Biochemist: The target is the bacillithiol system redox-active protein YtxJ from Bacillales, with this sequence: MVMSKIETEEQFNELLKEDTFLLFKHSVTCPVSAEAFEQYERYILENEQLKTAYLAVQEARPLSNYVAETFDVKHQSPQAILFKSGKPAWNESHWRITYDSLSKAITE

The starting minibinder is: RPREYEIKEGNFTFYIEEDDDEIEITVEAPADISAREAERAVRRLLRRSGRRRFEIDFTYQKRRKNGRLLFQFRITLFPDEQ

In silico complex, binder last:
Amino acid sequence: MVMSKIETEEQFNELLKEDTFLLFKHSVTCPVSAEAFEQYERYILENEQLKTAYLAVQEARPLSNYVAETFDVKHQSPQAILFKSGKPAWNESHWRITYDSLSKAITE
Amino acid sequence: RPREYEIKEGNFTFYIEEDDDEIEITVEAPADISAREAERAVRRLLRRSGRRRFEIDFTYQKRRKNGRLLFQFRITLFPDEQ
Repeated sequence: MVMSKIETEEQFNELLKEDTFLLFKHSVTCPVSAEAFEQYERYILENEQLKTAYLAVQEARPLSNYVAETFDVKHQSPQAILFKSGKPAWNESHWRITYDSLSKAITE
Repeated sequence: RPREYEIKEGNFTFYIEEDDDEIEITVEAPADISAREAERAVRRLLRRSGRRRFEIDFTYQKRRKNGRLLFQFRITLFPDEQ
């Protein structure tokens, strides 16, 4: 399953309407982000029904800022933010983004 | 106005995430580099950029699959004293 890359507030807000939505903020040049992104990719390939998207911070800075400001979630990259019913329910960053931490957040 | 960029200097690469009062720096270094050596490199980088009042906290390290080391630091910035 191919994950969606988003760049605009409109794309983000449509996904936010889902009961559960996972956003990944990716820094495409950073090895910390690359390792976290591998964990994210593995998780979503094994959980294909999950509604998810990523943004590349270097390419979608306005969207990244919008998410942080609108939901009062301090910006980090890499960062994973789980939204439930349109509200942030969980987030993690850097080395703490793993297959297991994603699985725990999503299934609990 | 968060910014992400990188700086290469010798055998170090610095991956920088910068905000108004806080900077996160990941240092990629050869396998024989210690955290204290990486911190000294971060301190030198910050001083060259004109920053004089800051605190550096070492937060994490990890070995990449290619054998190089990653060190992560959080830098808190303070206003210069007049």

Structural biologist: All structures and binding effects here are computational predictions, with no experimental measurements behind them.

Biochemist: The first swap is the binder's E17->D. This strand 2 glutamate rests against target Q76 and hydrogen-bonds to the backbone of target S77. What happens?

Structural biologist: The variant is predicted to bind more weakly and has no reliable placement, so the starting design remains the running best. Aspartate is one carbon shorter and may not reach the same partners from here.

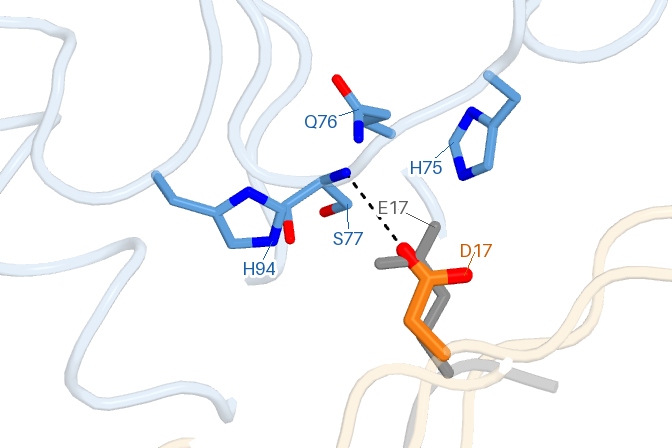
E17->D near target H75, Q76, S77 and H94, with the old side chain gray, the new one orange and target residues blue. Here and below, any dashes link polar atoms that lie close in one sampled model; a bond that most other predictions lack is treated as absent in the text.

Biochemist: What about E28->F in binder strand 3, where the glutamate only grazes target P31?

Structural biologist: It is inferior by the score, with no dependable model of the complex. Aromatic rings often stack well on proline, but this one may not fit. E28 stays.

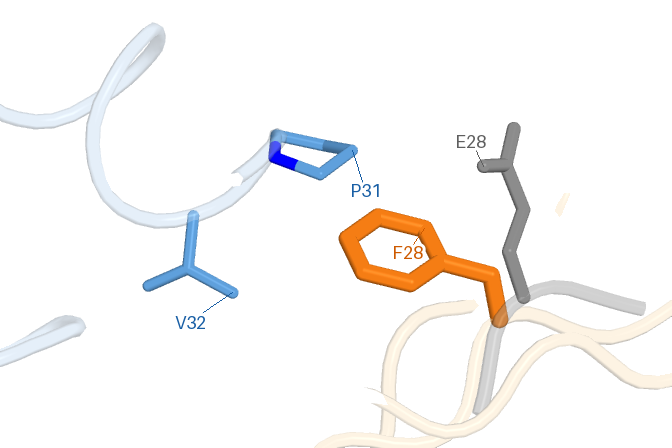
E28->F beside target P31 and V32.

Biochemist: Binder Y60, in strand 4, lies against target W95. How does Y60->A fare?

Structural biologist: It is predicted to bind more tightly and becomes the running best. Alanine still touches W95, so perhaps a small side chain lets the bulky tryptophan settle closer to the strand.

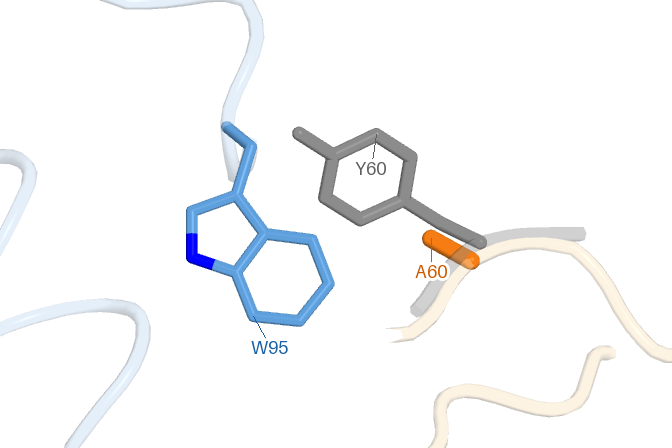
Y60->A with target W95.

Biochemist: In that design, binder K62 also leans on target W95. And K62->R?

Structural biologist: It is level by the score and isn't kept. Arginine touches W95 too, apparently offering the same long, positively charged side chain to little extra effect.

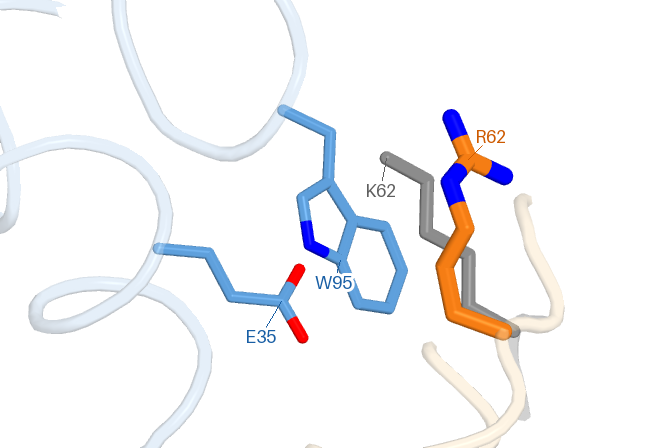
K62->R with target E35 and W95.

Biochemist: What does E6->V do in binder strand 1, where the glutamate brushes target T29?

Structural biologist: The variant is predicted to bind more weakly, and its position is uncertain. So faint an original contact doesn't explain the loss. E6 is retained.

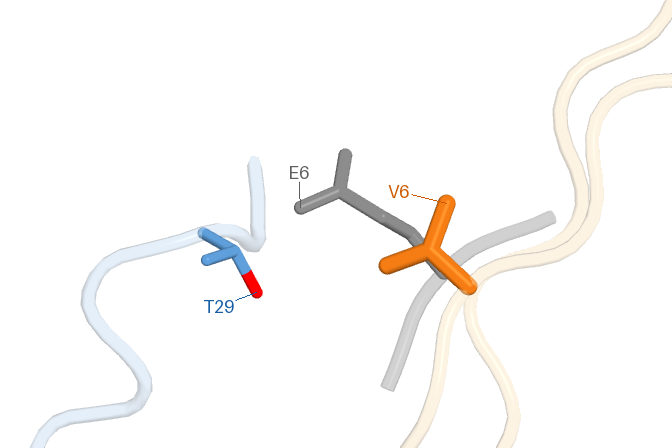
E6->V near target T29.

Biochemist: Now take E4->A, E24->Q and K62->R together. Binder E4 forms a salt bridge with target R61, hydrogen-bonds to H75 and S77, and touches V57. Binder E24 has no steady partner, and K62 meets target W95.

Structural biologist: This variant is far inferior by the score, has no credible placement and is dropped. I suspect E4->A, since alanine can make none of those polar bonds, but this variant alone can't separate the swaps.

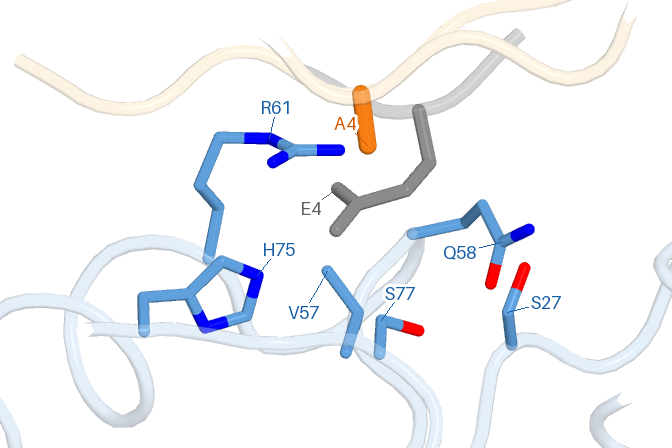
E4->A among target V57, Q58, R61, H75 and S77.

Biochemist: And just E24->Q and K62->R, with binder E4 in place?

Structural biologist: That pair is predicted to bind more tightly and becomes the running best, which ties the previous loss to E4->A. Binder Q24 hydrogen-bonds to target Q76, while binder R62 keeps the W95 contact and adds a salt bridge to target E35. K62->R alone made little difference, so the gain probably needs Q24, whose amide can both donate and accept hydrogen bonds.

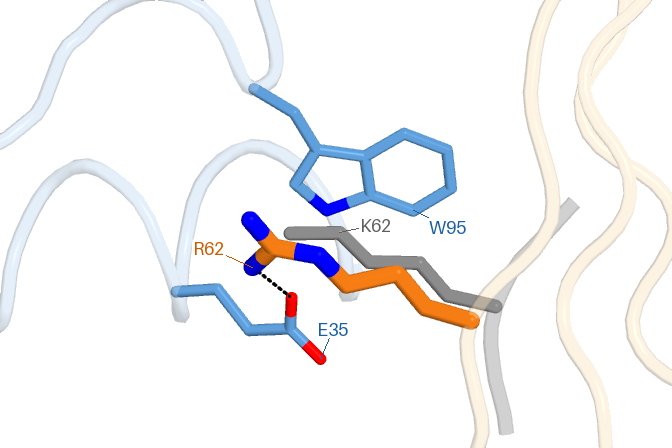
K62->R beside target E35 and W95.

Biochemist: Binder D19, in a loop, forms a salt bridge with target K74. What comes of D19->E?

Structural biologist: It is inferior by the score, so D19 stays. Glutamate touches K74 without the salt bridge, and binder Q24 loses its bond to target Q76. The extra carbon may put the charge out of position.

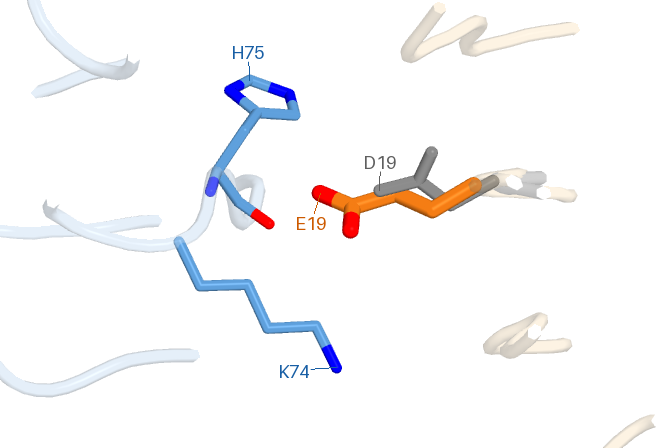
D19->E with target K74 and H75.

Biochemist: Suppose D19->E comes with E4->A and E22->S. Binder D19 and E22 both pair with target K74, and E4 holds target R61, H75 and S77.

Structural biologist: The variant is predicted to bind far more weakly, with no trustworthy arrangement, and is set aside. It probably disrupts the charge pairing at both K74 and R61, though I can't say what E22->S contributes.

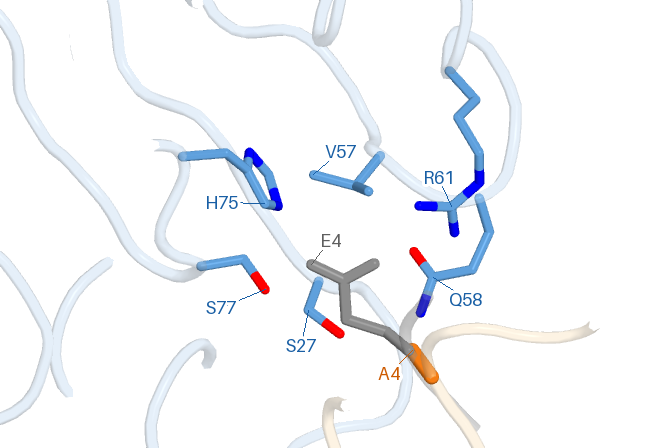
E4->A near target V57, R61, H75 and S77.

Biochemist: What about Q24->E with Q72->L? Binder Q24 bonds to target Q76, and binder Q72, in strand 5, lies against target H94 and W95.

Structural biologist: The pair is inferior by the score and isn't adopted. Binder E24 bonds to target H94 instead, L72 touches only W95, and E17 gains contact with target S77. Either swap could be responsible.

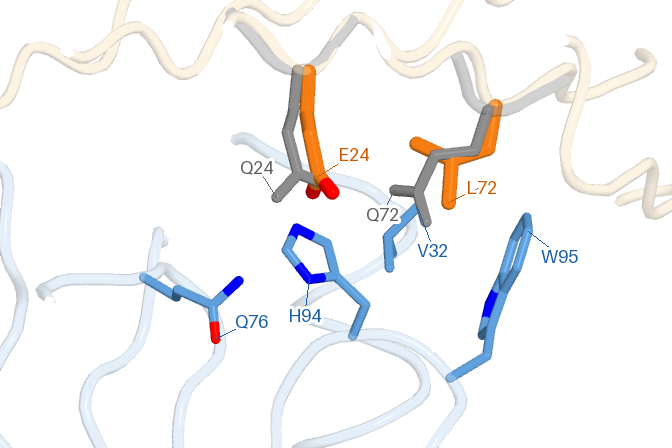
Q24->E and Q72->L among target V32, Q76, H94 and W95.

Biochemist: Then Q72->L alone, at that same spot by target H94 and W95?

Structural biologist: Predicted binding is about the same, so the running best stands. Leucine touches H94, and binder Q24 loses its bond to target Q76, evidently at little net cost. This points to Q24->E as the likely trouble in the pair.

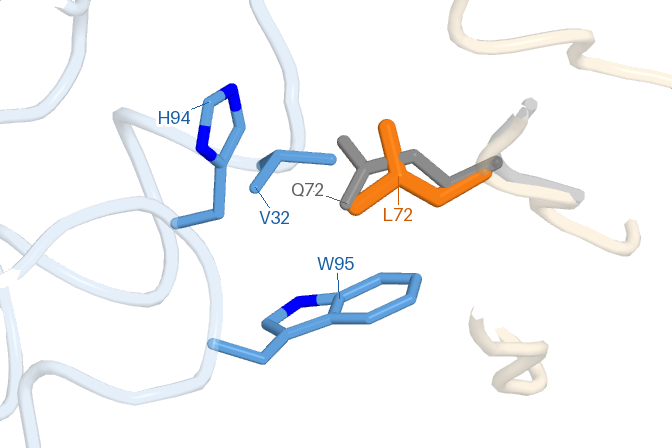
Q72->L with target V32, H94 and W95.

Biochemist: Binder T26, in strand 3, sits against target V32. How does T26->V do?

Structural biologist: It is predicted to bind more weakly, and T26 is kept. Valine still meets V32, but binder Q24 loses its bond to target Q76, and binder E17 shifts from target H94 toward Q76 and S77. The two side chains are similar in shape, so threonine's hydroxyl may help organize the polar groups nearby.

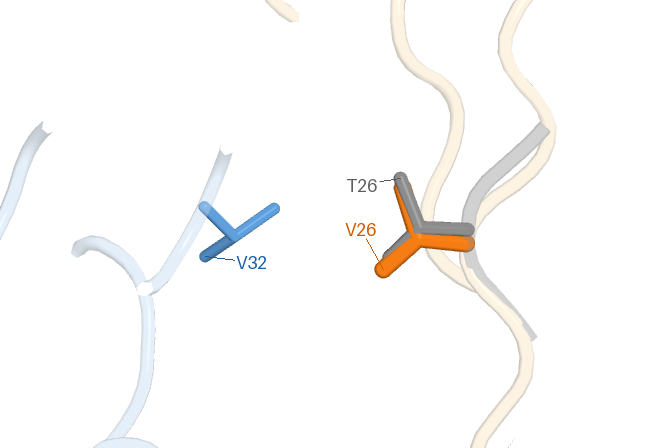
T26->V against target V32.

Biochemist: Next come R1->Q, E4->A and E17->D. Binder R1 pairs with target E69, and E4 with target R61, H75 and S77. Binder E17 hydrogen-bonds to target H94 and the S77 backbone.

Structural biologist: The variant is superior by the score and becomes the running best. Binder D17 takes over E4's former role, with a salt bridge to target R61 and hydrogen bonds to H75 and S77. Binder A4 touches target Q58, and Q1 has no steady partner.

Elsewhere, the backbone of binder E18 bonds to target R61, and binder R3 lies against that arginine despite their like charges. Binder P2 leaves target H75, and binder Q24 loses its bond to target Q76.

Biochemist: Why, when E4->A and E17->D each hurt earlier?

Structural biologist: The site seems to want a single carboxylate. Removing E4 leaves it empty, while D17 may be unable to enter with E4 present. That is an inference, and the part played by R1->Q isn't isolated.

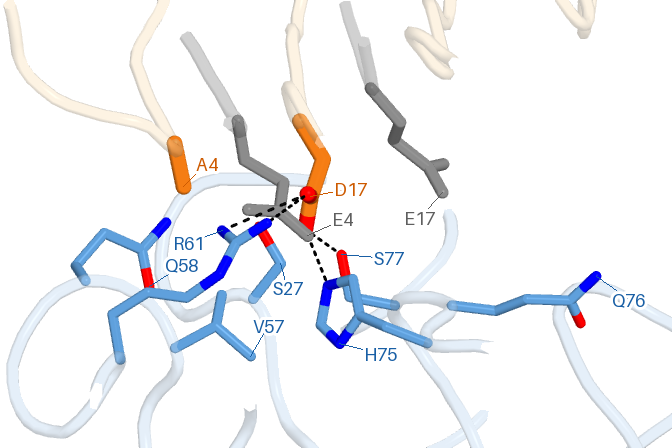
E4->A and E17->D among target Q58, R61, H75, Q76 and S77.

Biochemist: Binder Q24 now touches target Q76 and hydrogen-bonds to H94. What does Q24->Y give?

Structural biologist: It is predicted to bind far more weakly, so Q24 remains. Tyrosine touches both residues and bonds to Q76, and binder D17 gains a bond to the target's S77 backbone, but binder E18 loses its bond to target R61. The ring may push the binder out of position, though the contacts hardly explain so large a loss.

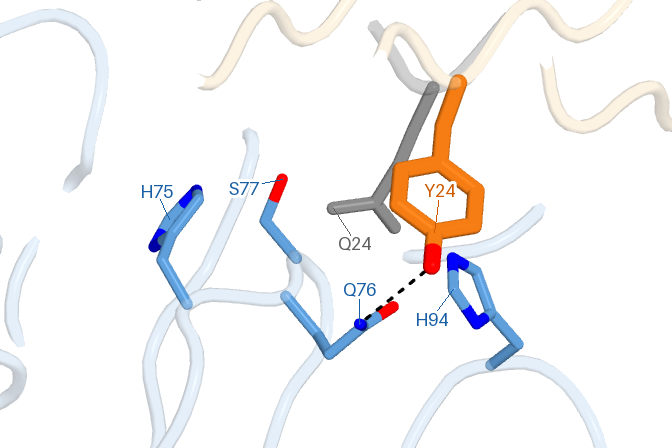
Q24->Y near target H75, Q76, S77 and H94.

Biochemist: How about D21->P, E22->V and Q61->F? Binder D21 and E22 form salt bridges with target K74, and binder Q61 just skims target W95.

Structural biologist: The variant is far inferior by the score, with no convincing bound model, and is discarded. Losing those acids by K74 is a plausible cause, but proline could also distort the loop, and the phenylalanine's effect is unknown.

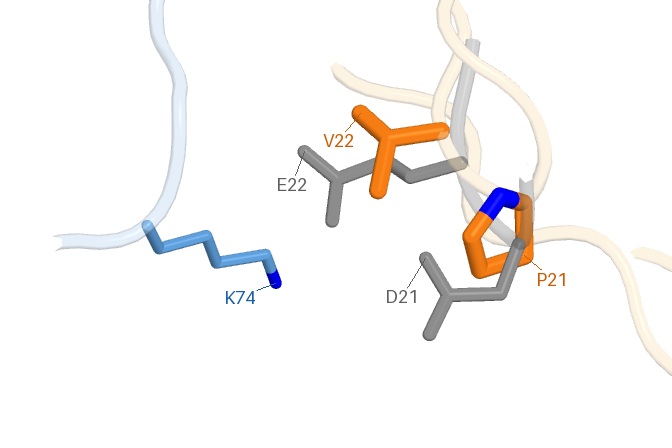
D21->P and E22->V beside target K74.

Biochemist: Binder L70, in strand 5, nestles against target P31 and W95. What follows from L70->D?

Structural biologist: The variant is predicted to bind far more weakly and can't be placed reliably. Burying a charge against those nonpolar rings would probably cost it water without supplying a partner. L70 stays.

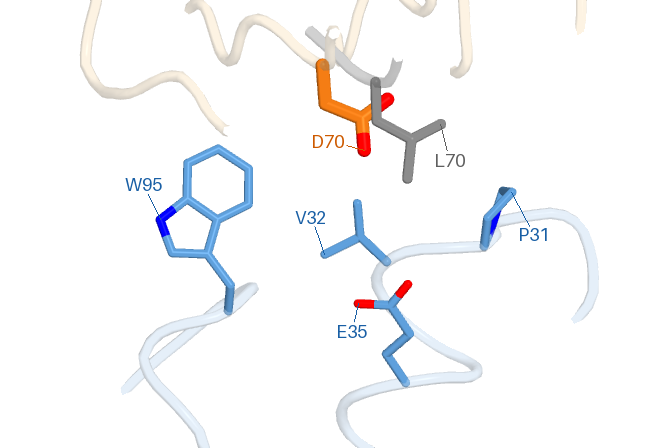
L70->D among target P31, V32, E35 and W95.

Biochemist: And Q72->L on the present running best, where binder Q72 touches target H94?

Structural biologist: Here it is superior by the score and is carried forward. Leucine contacts both H94 and W95, and its nonpolar side chain suits their ring faces. It reached only H94 when tried alone earlier, so the intervening swaps may have repositioned it.

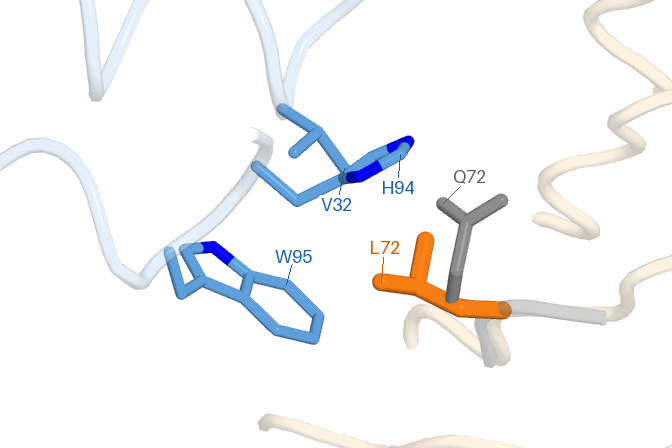
Q72->L alongside target V32, H94 and W95.

Biochemist: What about T59->E in binder strand 4, where threonine has no steady target contact?

Structural biologist: It is essentially unchanged by the score and isn't kept. Glutamate finds no partner either, probably because this position lies away from the interface.

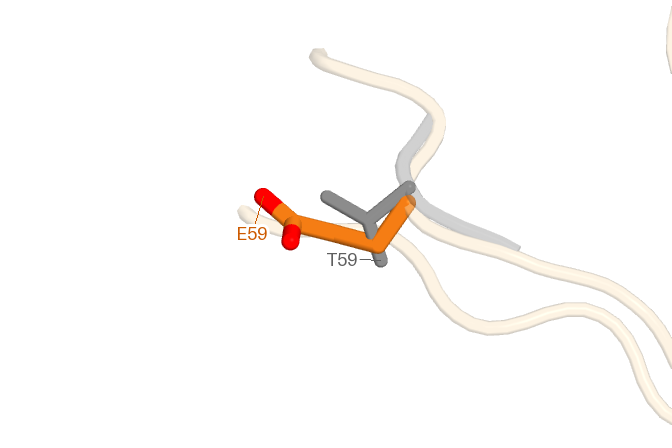
T59->E, with no target residue close enough to be drawn.

Biochemist: Which design is best overall?

Structural biologist: The one carrying R1->Q, E4->A, E17->D, E24->Q, Y60->A, K62->R and Q72->L. It is predicted to bind far more tightly than the start, with a confidently modelled interface.

Its sequence is: QPRAYEIKEGNFTFYIDEDDDEIQITVEAPADISAREAERAVRRLLRRSGRRRFEIDFTAQRRRKNGRLLFLFRITLFPDEQ

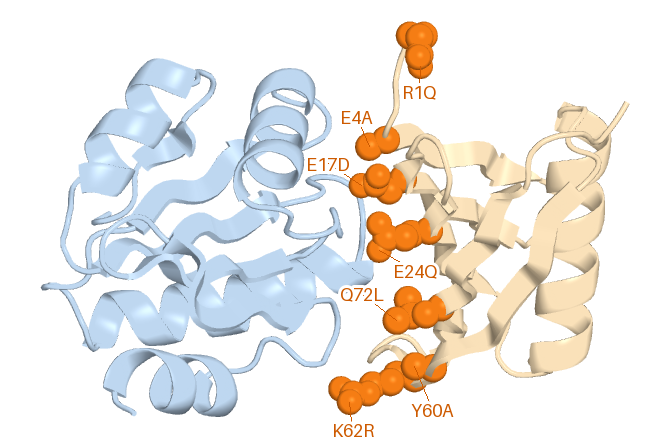
The final complex, with the target pale blue, the binder pale orange and side chains that differ from the start as orange spheres.

Biochemist: So what does this target want from a binder?

Structural biologist: The predictions favor a carboxylate at target R61, H75 and S77, best supplied here by binder D17 with alanine at position 4. They also favor acidic side chains near target K74, such as binder E22, and aspartate over glutamate at binder position 19.

Around target P31, H94 and W95, they favor nonpolar packing from binder L70 and L72, with a small residue at 60. Binder Y15 and R64 also cover target P31, and R62 meets W95, though none of these is shown to be essential. Modest, neutral polar side chains suit the middle: binder Q24 by target Q76 and H94, and T26 against target V32.

The predictions argue against a charge at binder position 70, an acid or tyrosine at 24, phenylalanine at 28, valine at 6 or 26, and removing the acid that faces target R61 without supplying another.